Tuning a minibinder against BrxF

The starting design is a 68-residue minibinder that rests mainly through its third helix on BrxF, a P-loop-containing protein of the BREX-3 system from Bacillota. All structures and binding outcomes here are computed predictions, not measurements.

Target: MGIDCNIKDLGRIWNINNHYPVFSILQVDRIANEFKDFYYIALGEILSSSLLKYGKDDRKDYVIYEMDNIFHNMDSKKLIIDHIDILFNPDYRIDILGYFIQLARNRRIIVIWPGEYVSGTLTYATPEYRNYKKYSIKDYNIICLI

Starting design: SDEELVERLIKEFVKAVGSPEAVNPETARAFLKKRLAGMDPERRERVTKLFIAELATNIHLYRALAKQ

Backbone model:
């Protein structure tokens, strides 16, 4: 069940829920300053470069494969993952929270959320757009850092 | 459709700017101001919003394409 907290309480809450990914509304500069031992990854740039070898209509079939390759090639157990906007492409049909919950099973991760958090809900875009996504955190084993 | 128009315009925008740094919302709005001049104001606003949303979601892909 999802939990939100401020940065002062994160250490305690994460120790109790050490396999939960953190989704941060706080800006990356604050996160990088607080978590200096975490390896930063700009996922959008790396994943986009990998996907360009496929034609536009084929990319949806290789997004998860290429993302898995990116993370498998990383030795660090502590990651700050930024620039995840590309995962909201409606053609890719990714369960974004589900993916990072799986990744967090053997790593501590902080994902920079590019959208908003209001009343227990993480969102990206607005409902009239194809790329709209909505996650009620109560349904996911995550920590939302506000 | 507005979605088909947005797809065409983004391809034209990426080709026209020719550099990753120019793939940003500010440059995109200037491009659209020129290309959508004369369009009905309500449709212009709708197409602009769709364009900027598509650009923002896929910005790193479009920046990589502009580099080619």
């Amino acid at each position: 069940m999802g939990i939100d907290c401020n940065i002062k309480d994160l250490g305690r809450i994460w120790n109790i829920n050490n396999h939960y990914p953190v989704f941060s509304i706080l800006q990356v500069d604050r996160i990088a300053n607080e978590f200096k031992d975490f390896y930063y990854i700009a996922l959008g740039e790396i994943l986009s470069s990998s996907l360009l070898k496929y034609g536009k209509d084929d990319r949806k079939d290789y997004v998860i494969y290429e993302m898995d390759n990116i993370f498998h090639n990383m030795d660090s157990k502590k990651l700050i993952i930024d620039h995840i906007d590309i995962l909201f492409n409606p053609d890719y049909r990714i369960d974004i929270l589900g993916y990072f919950i799986q990744l967090a099973r053997n790593r501590r991760i902080i994902v920079i959320w590019p959208g908003e958090y209001v009343s227990g809900t993480l969102t990206y875009a607005t409902p009239e757009y194809r790329n709209y996504k909505k996650y009620s955190i109560k349904d996911y084993n995550i920590i939302c850092l506000i | 459709s507005d979605e088909e128009l947005v797809e065409r315009l983004i391809k034209e925008f990426v080709k026209a700017v020719g550099s990753p740094e120019a793939v940003n919302p500010e440059t995109a709005r200037a491009f659209l101001k020129k290309r959508l001049a004369g369009m009905d104001p309500e449709r212009r606003e709708r197409v602009t919003k769709l364009f900027i949303a598509e650009l923002a979601t896929n910005i790193h892909l479009y920046r990589a394409l502009a580099k080619q």

Along helix 3, binder K49 and A53 lie against target Y129. Binder T57 makes a backbone hydrogen bond with target I86, touches F88 and N89, and bonds to N131, while binder N58 bonds to target N89. Binder H60 meets target G44, E45 and H83, and binder L61 and L65 cover target L52. From helix 1, binder E7 forms a salt bridge with target K56.

Each round makes swaps in the best binder so far, called the reference.

What would you expect from K49->R and N58->K?

Result: Expect much weaker binding. No reliable pose emerges. Lysine may be too long to replace the hydrogen bond from binder N58 to target N89, but the swap beside target Y129 could also matter.

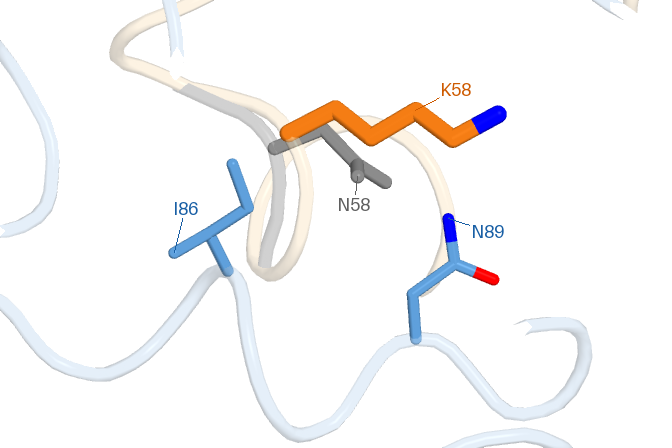
N58->K near target I86 and N89, with the old side chain gray, the new one orange and target residues blue. In every panel, a dashed line is a polar contact in that particular model; only those that persist from model to model count as bonds in the text.

Do E7->Y and Q68->V reduce binding?

Result: Yes, predicted binding falls. Binder Y7 lies against target K56 but lacks the charge for a salt bridge, a plausible cost. Binder V68 loses a faint contact with target L52, and packing shifts along helix 3.

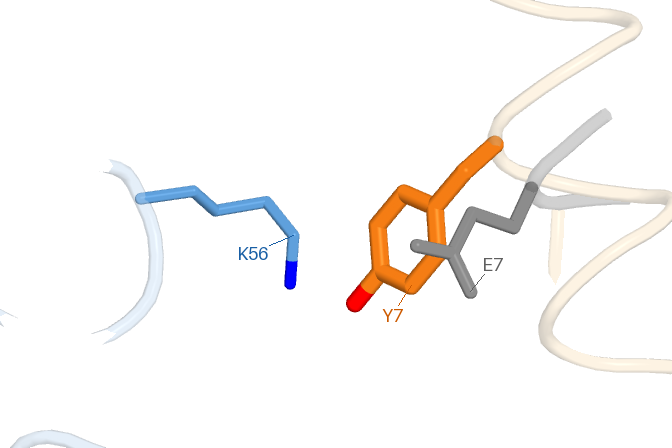
E7->Y beside target K56.

Is the variant with T57->S and L65->M an improvement or a regression?

Result: A predicted improvement, and the new reference. Binder S57 keeps the hydrogen bonds to target I86 and N131, and binder M65 still covers target L52. Binder K49 and I52 gain packing against target E128 and Y129 respectively, and binder A53 gains a backbone hydrogen bond with target N131. Losing threonine's methyl group may let the helix settle, though either swap could be responsible.

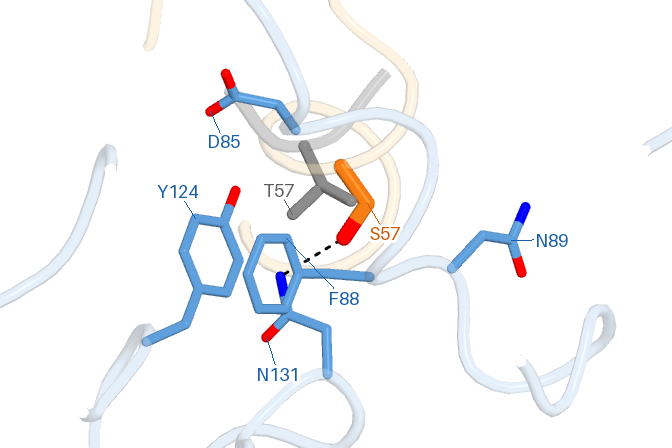
T57->S among target F88, N89 and N131.

Could S57->Y and N58->K give a tighter hold?

Result: No, a far looser hold is predicted, with no dependable placement. Binder S57 lies close enough to target I86 for their backbones to bond, so a tyrosine ring probably lacks room. The amide that bonds to target N89 is also removed.

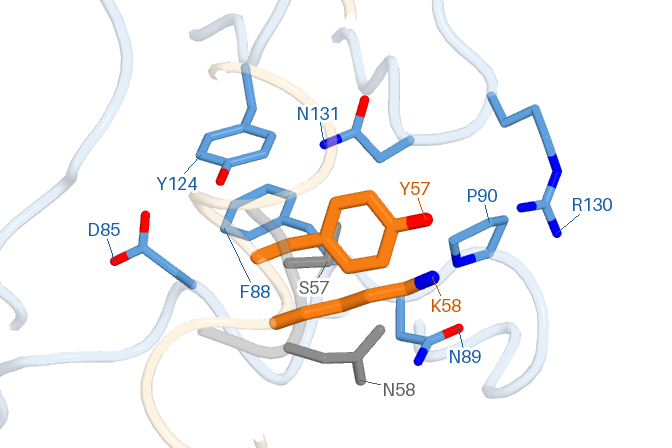
S57->Y and N58->K near target F88, N89 and N131.

What would you expect from I52->A and A53->I?

Result: Expect much weaker binding. Both original residues touch target Y129, and the variant finds no convincing fit. Alanine may give up useful nonpolar surface at binder position 52, while branched isoleucine at 53 may crowd target N131.

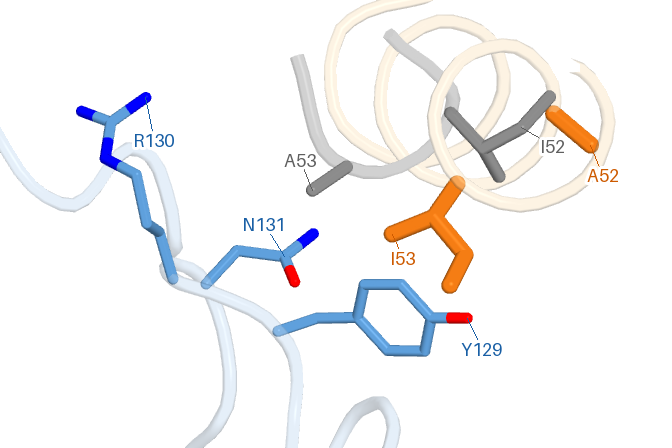
I52->A and A53->I near target Y129, R130 and N131.

Do L50->N and M65->F reduce binding?

Result: Yes, predicted binding drops sharply, and the pose is uncertain. Polar asparagine may poorly replace the leucine against target R130, or a rigid ring may suit target L52 less well than flexible methionine.

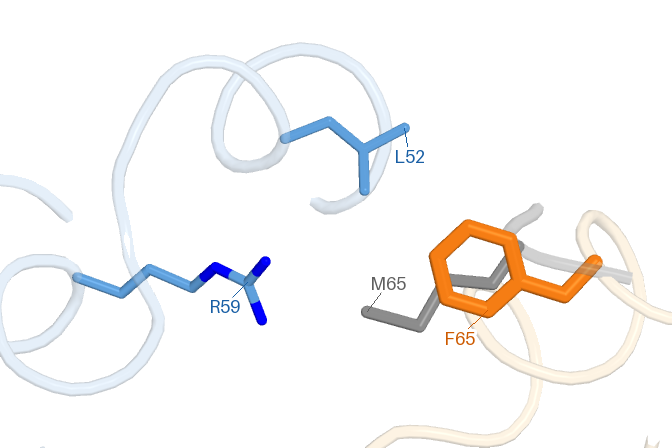
M65->F near target L52 and R59.

Is K49->R with L50->I an improvement or a regression?

Result: A predicted regression. Binder R49 still meets target E128 and Y129, and binder I50 still meets target R130, so the contacts do not explain the loss.

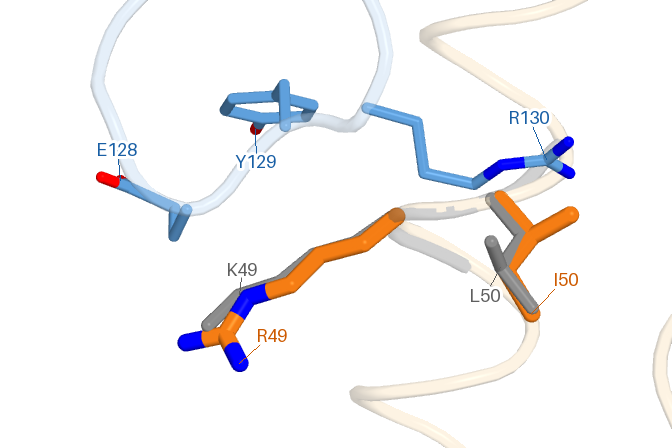
K49->R and L50->I beside target E128, Y129 and R130.

Could A56->I and H60->R tighten the hold?

Result: No, the modelled hold is much looser, without a trustworthy pose. Long, charged arginine may not fit where the binder's histidine ring meets target G44, E45 and H83. Isoleucine also adds bulk where binder A56 only grazes target D85, Y124 and N131.

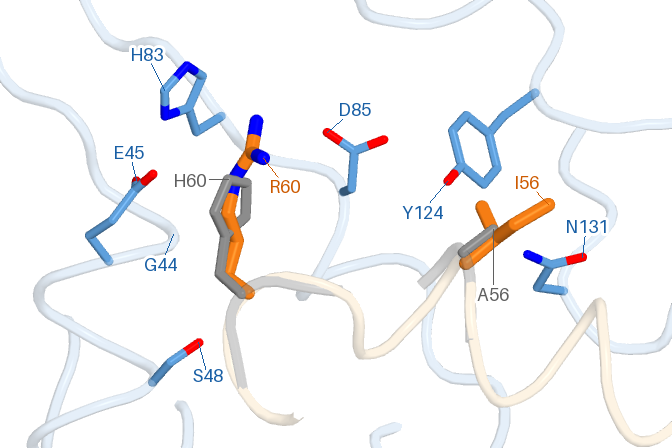
A56->I and H60->R near target E45, H83, Y124 and N131.

What would you expect from E7->D, V17->A, E26->A and Q68->I?

Result: Expect stronger binding, and this becomes the reference. Binder D7 keeps the salt bridge to target K56, and binder E54 now joins it. The shorter acid may position that lysine to reach both. The other new residues make no lasting target contact, but their contribution cannot be separated.

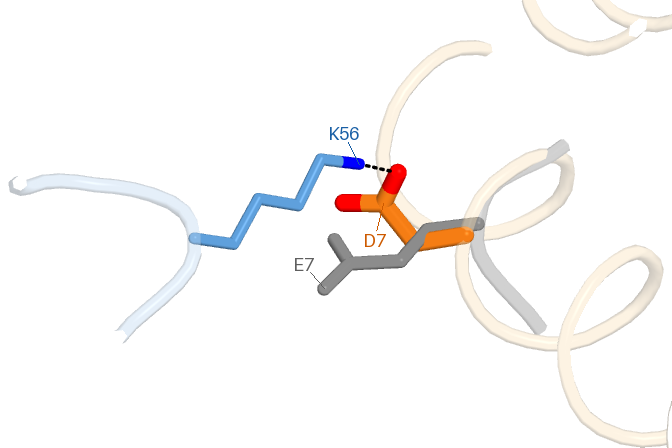
E7->D beside target K56.

Do D40->E and A56->T reduce binding?

Result: Yes, predicted binding falls steeply. Binder T56 turns a glancing contact into a hydrogen bond with target N131, while binder loop position 40 stays off the interface. These contacts leave the drop unexplained.

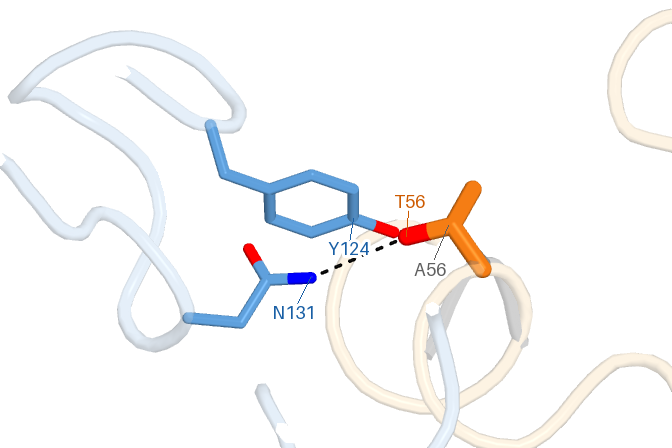
A56->T near target Y124 and N131.

Is I10->M with A56->T an improvement or a regression?

Result: A predicted regression. Binder T56 again bonds to target N131 and adds a backbone hydrogen bond with Y124. Binder position 10, in helix 1, has no lasting target contact either way, so any cost there would presumably come through the binder's own fold.

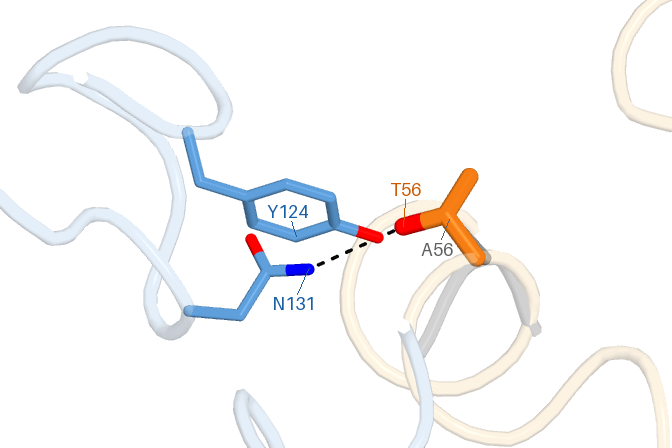
A56->T beside target Y124 and N131.

Could D7->T, K49->R, L61->T and Y62->Q give a tighter hold?

Result: No, a far looser hold is expected, and no clear pose forms. The swaps remove an acid paired with target K56, a tyrosine that brushes it, and the leucine against target L52 and R59. Lost charge pairing and nonpolar packing are both plausible causes.

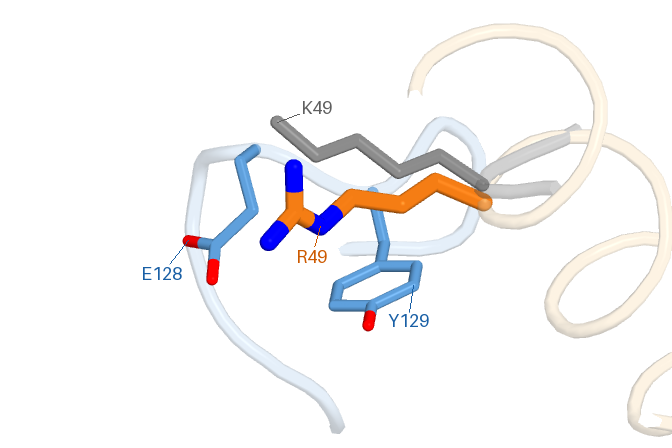
K49->R near target E128 and Y129, with the variant laid onto the reference pose.

What would you expect from E54->F and A56->E?

Result: Expect much weaker binding. Binder F54 trades a salt bridge with target K56 for packing against P90 and D91. Binder E56 bonds to target N131 but may bring its charge too near target D85. A new salt bridge from binder E3 to target R130 does not compensate.

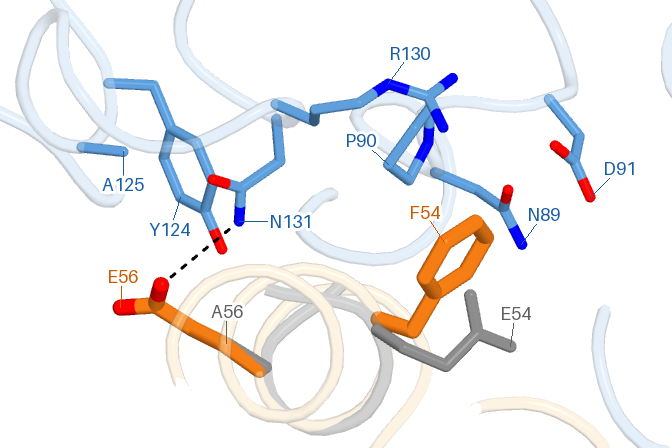
E54->F and A56->E near target P90, D91 and N131.

Do A56->T and K67->A reduce binding?

Result: No, predicted binding increases, and both swaps enter the reference. Binder T56 bonds to target N131, while binder position 67, late in helix 3, stays out of contact. The same bond appears in both losing rounds with threonine, so the partner swap seems to matter in ways the contacts do not show.

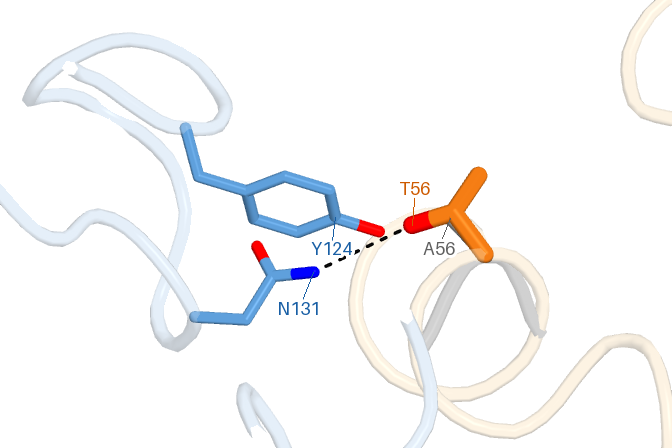
A56->T with target Y124 and N131.

Is K34->R with M39->L an improvement or a regression?

Result: A predicted regression. Neither binder position, in helix 2 and the following loop, engages the target before or after. Binder A53 gains contact with target R130, which does not account for the decline.

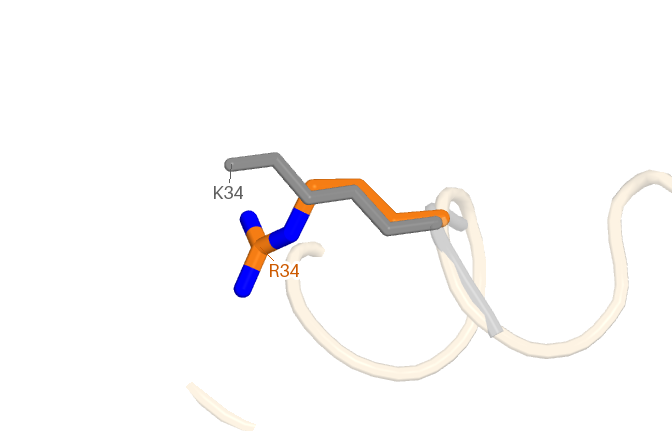
K34->R, with no target residue close enough to draw.

Could I52->L, A53->M, N58->S and A64->T tighten the hold?

Result: No, the predicted hold is far looser, with no settled placement. Methionine may crowd target Y129 and N131, as suspected for isoleucine at binder position 53, and serine may fall short of target N89. No swap is tested alone.

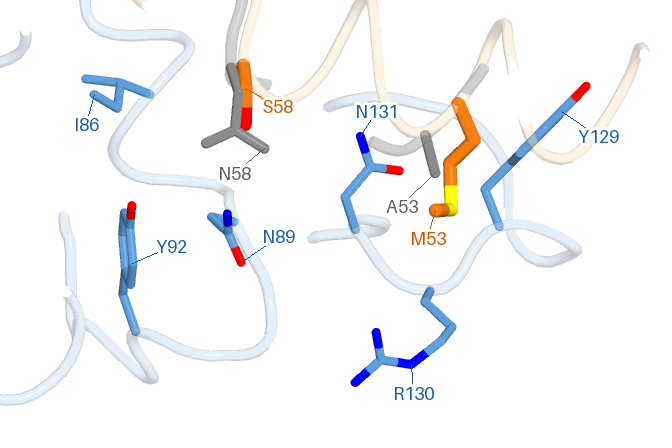
A53->M and N58->S near target N89, Y129 and N131.

What would you expect from D7->S, R29->I, K49->R and I52->Y?

Result: Expect much weaker binding. Target K56 loses its salt bridges with binder positions 7 and 54, and target Y129 loses a hydrogen bond from binder R29 in helix 2. Binder R49 and Y52 keep the earlier packing, so the lost polar contacts are the likelier cause.

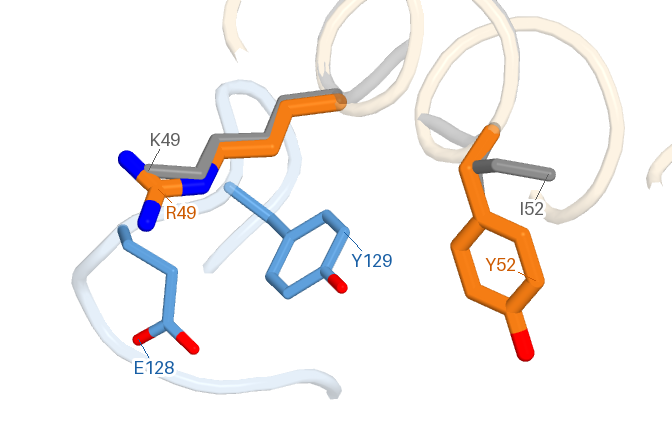
K49->R and I52->Y beside target E128 and Y129.

Do L50->Y, I59->N, H60->Y and M65->S reduce binding?

Result: Yes, predicted binding falls greatly, and the binder cannot be placed reliably. Tyrosine may overfill the site beside target H83, and serine offers target L52 little nonpolar surface. Binder L50 and I59 only skim the target in the reference, but replacing them may also contribute.

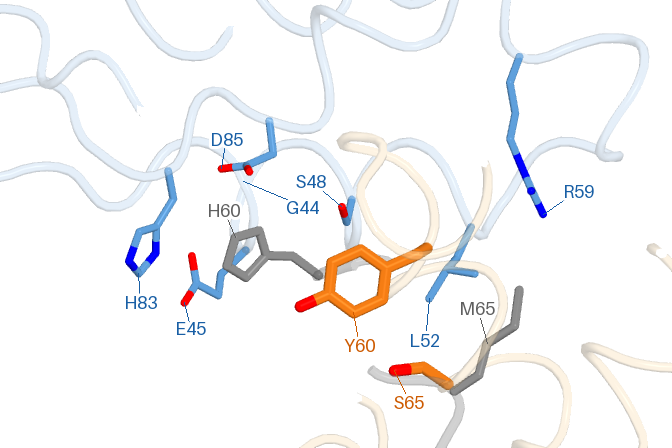
H60->Y and M65->S near target E45, L52 and H83, with the variant laid onto the reference pose.

The best design comes from the round pairing A56->T with K67->A. It also carries E7->D, V17->A, E26->A, T57->S, L65->M and Q68->I, and is predicted to bind far better than the start.

Final design: SDEELVDRLIKEFVKAAGSPEAVNPATARAFLKKRLAGMDPERRERVTKLFIAELTSNIHLYRAMAAI

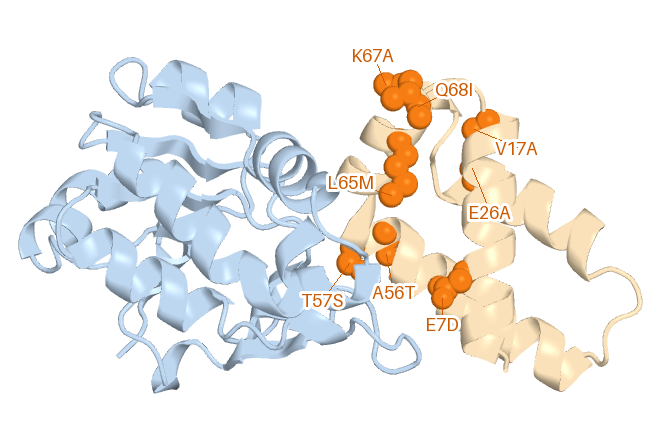
The final complex, with the target pale blue, the binder pale orange and side chains changed from the start as orange spheres.

The predictions favor a binder whose third helix meets target I86, N89 and N131 with compact side chains: A53, S57, N58 and, depending on the accompanying swaps, T56. On one side, binder K49 and I52 pack against target Y129, supported by a hydrogen bond from binder R29. On the other, binder H60 fits against target H83, and nonpolar binder L61 and M65 cover target L52. Acids at binder positions 7 and 54 pair with target K56.

The predictions disfavor variants with bulk at binder positions 53 or 57, arginine at 49, replacements for N58 or H60, or the loss of either acid. Because swaps always come in groups, these are inferences, and even conservative changes away from the interface deserve checking.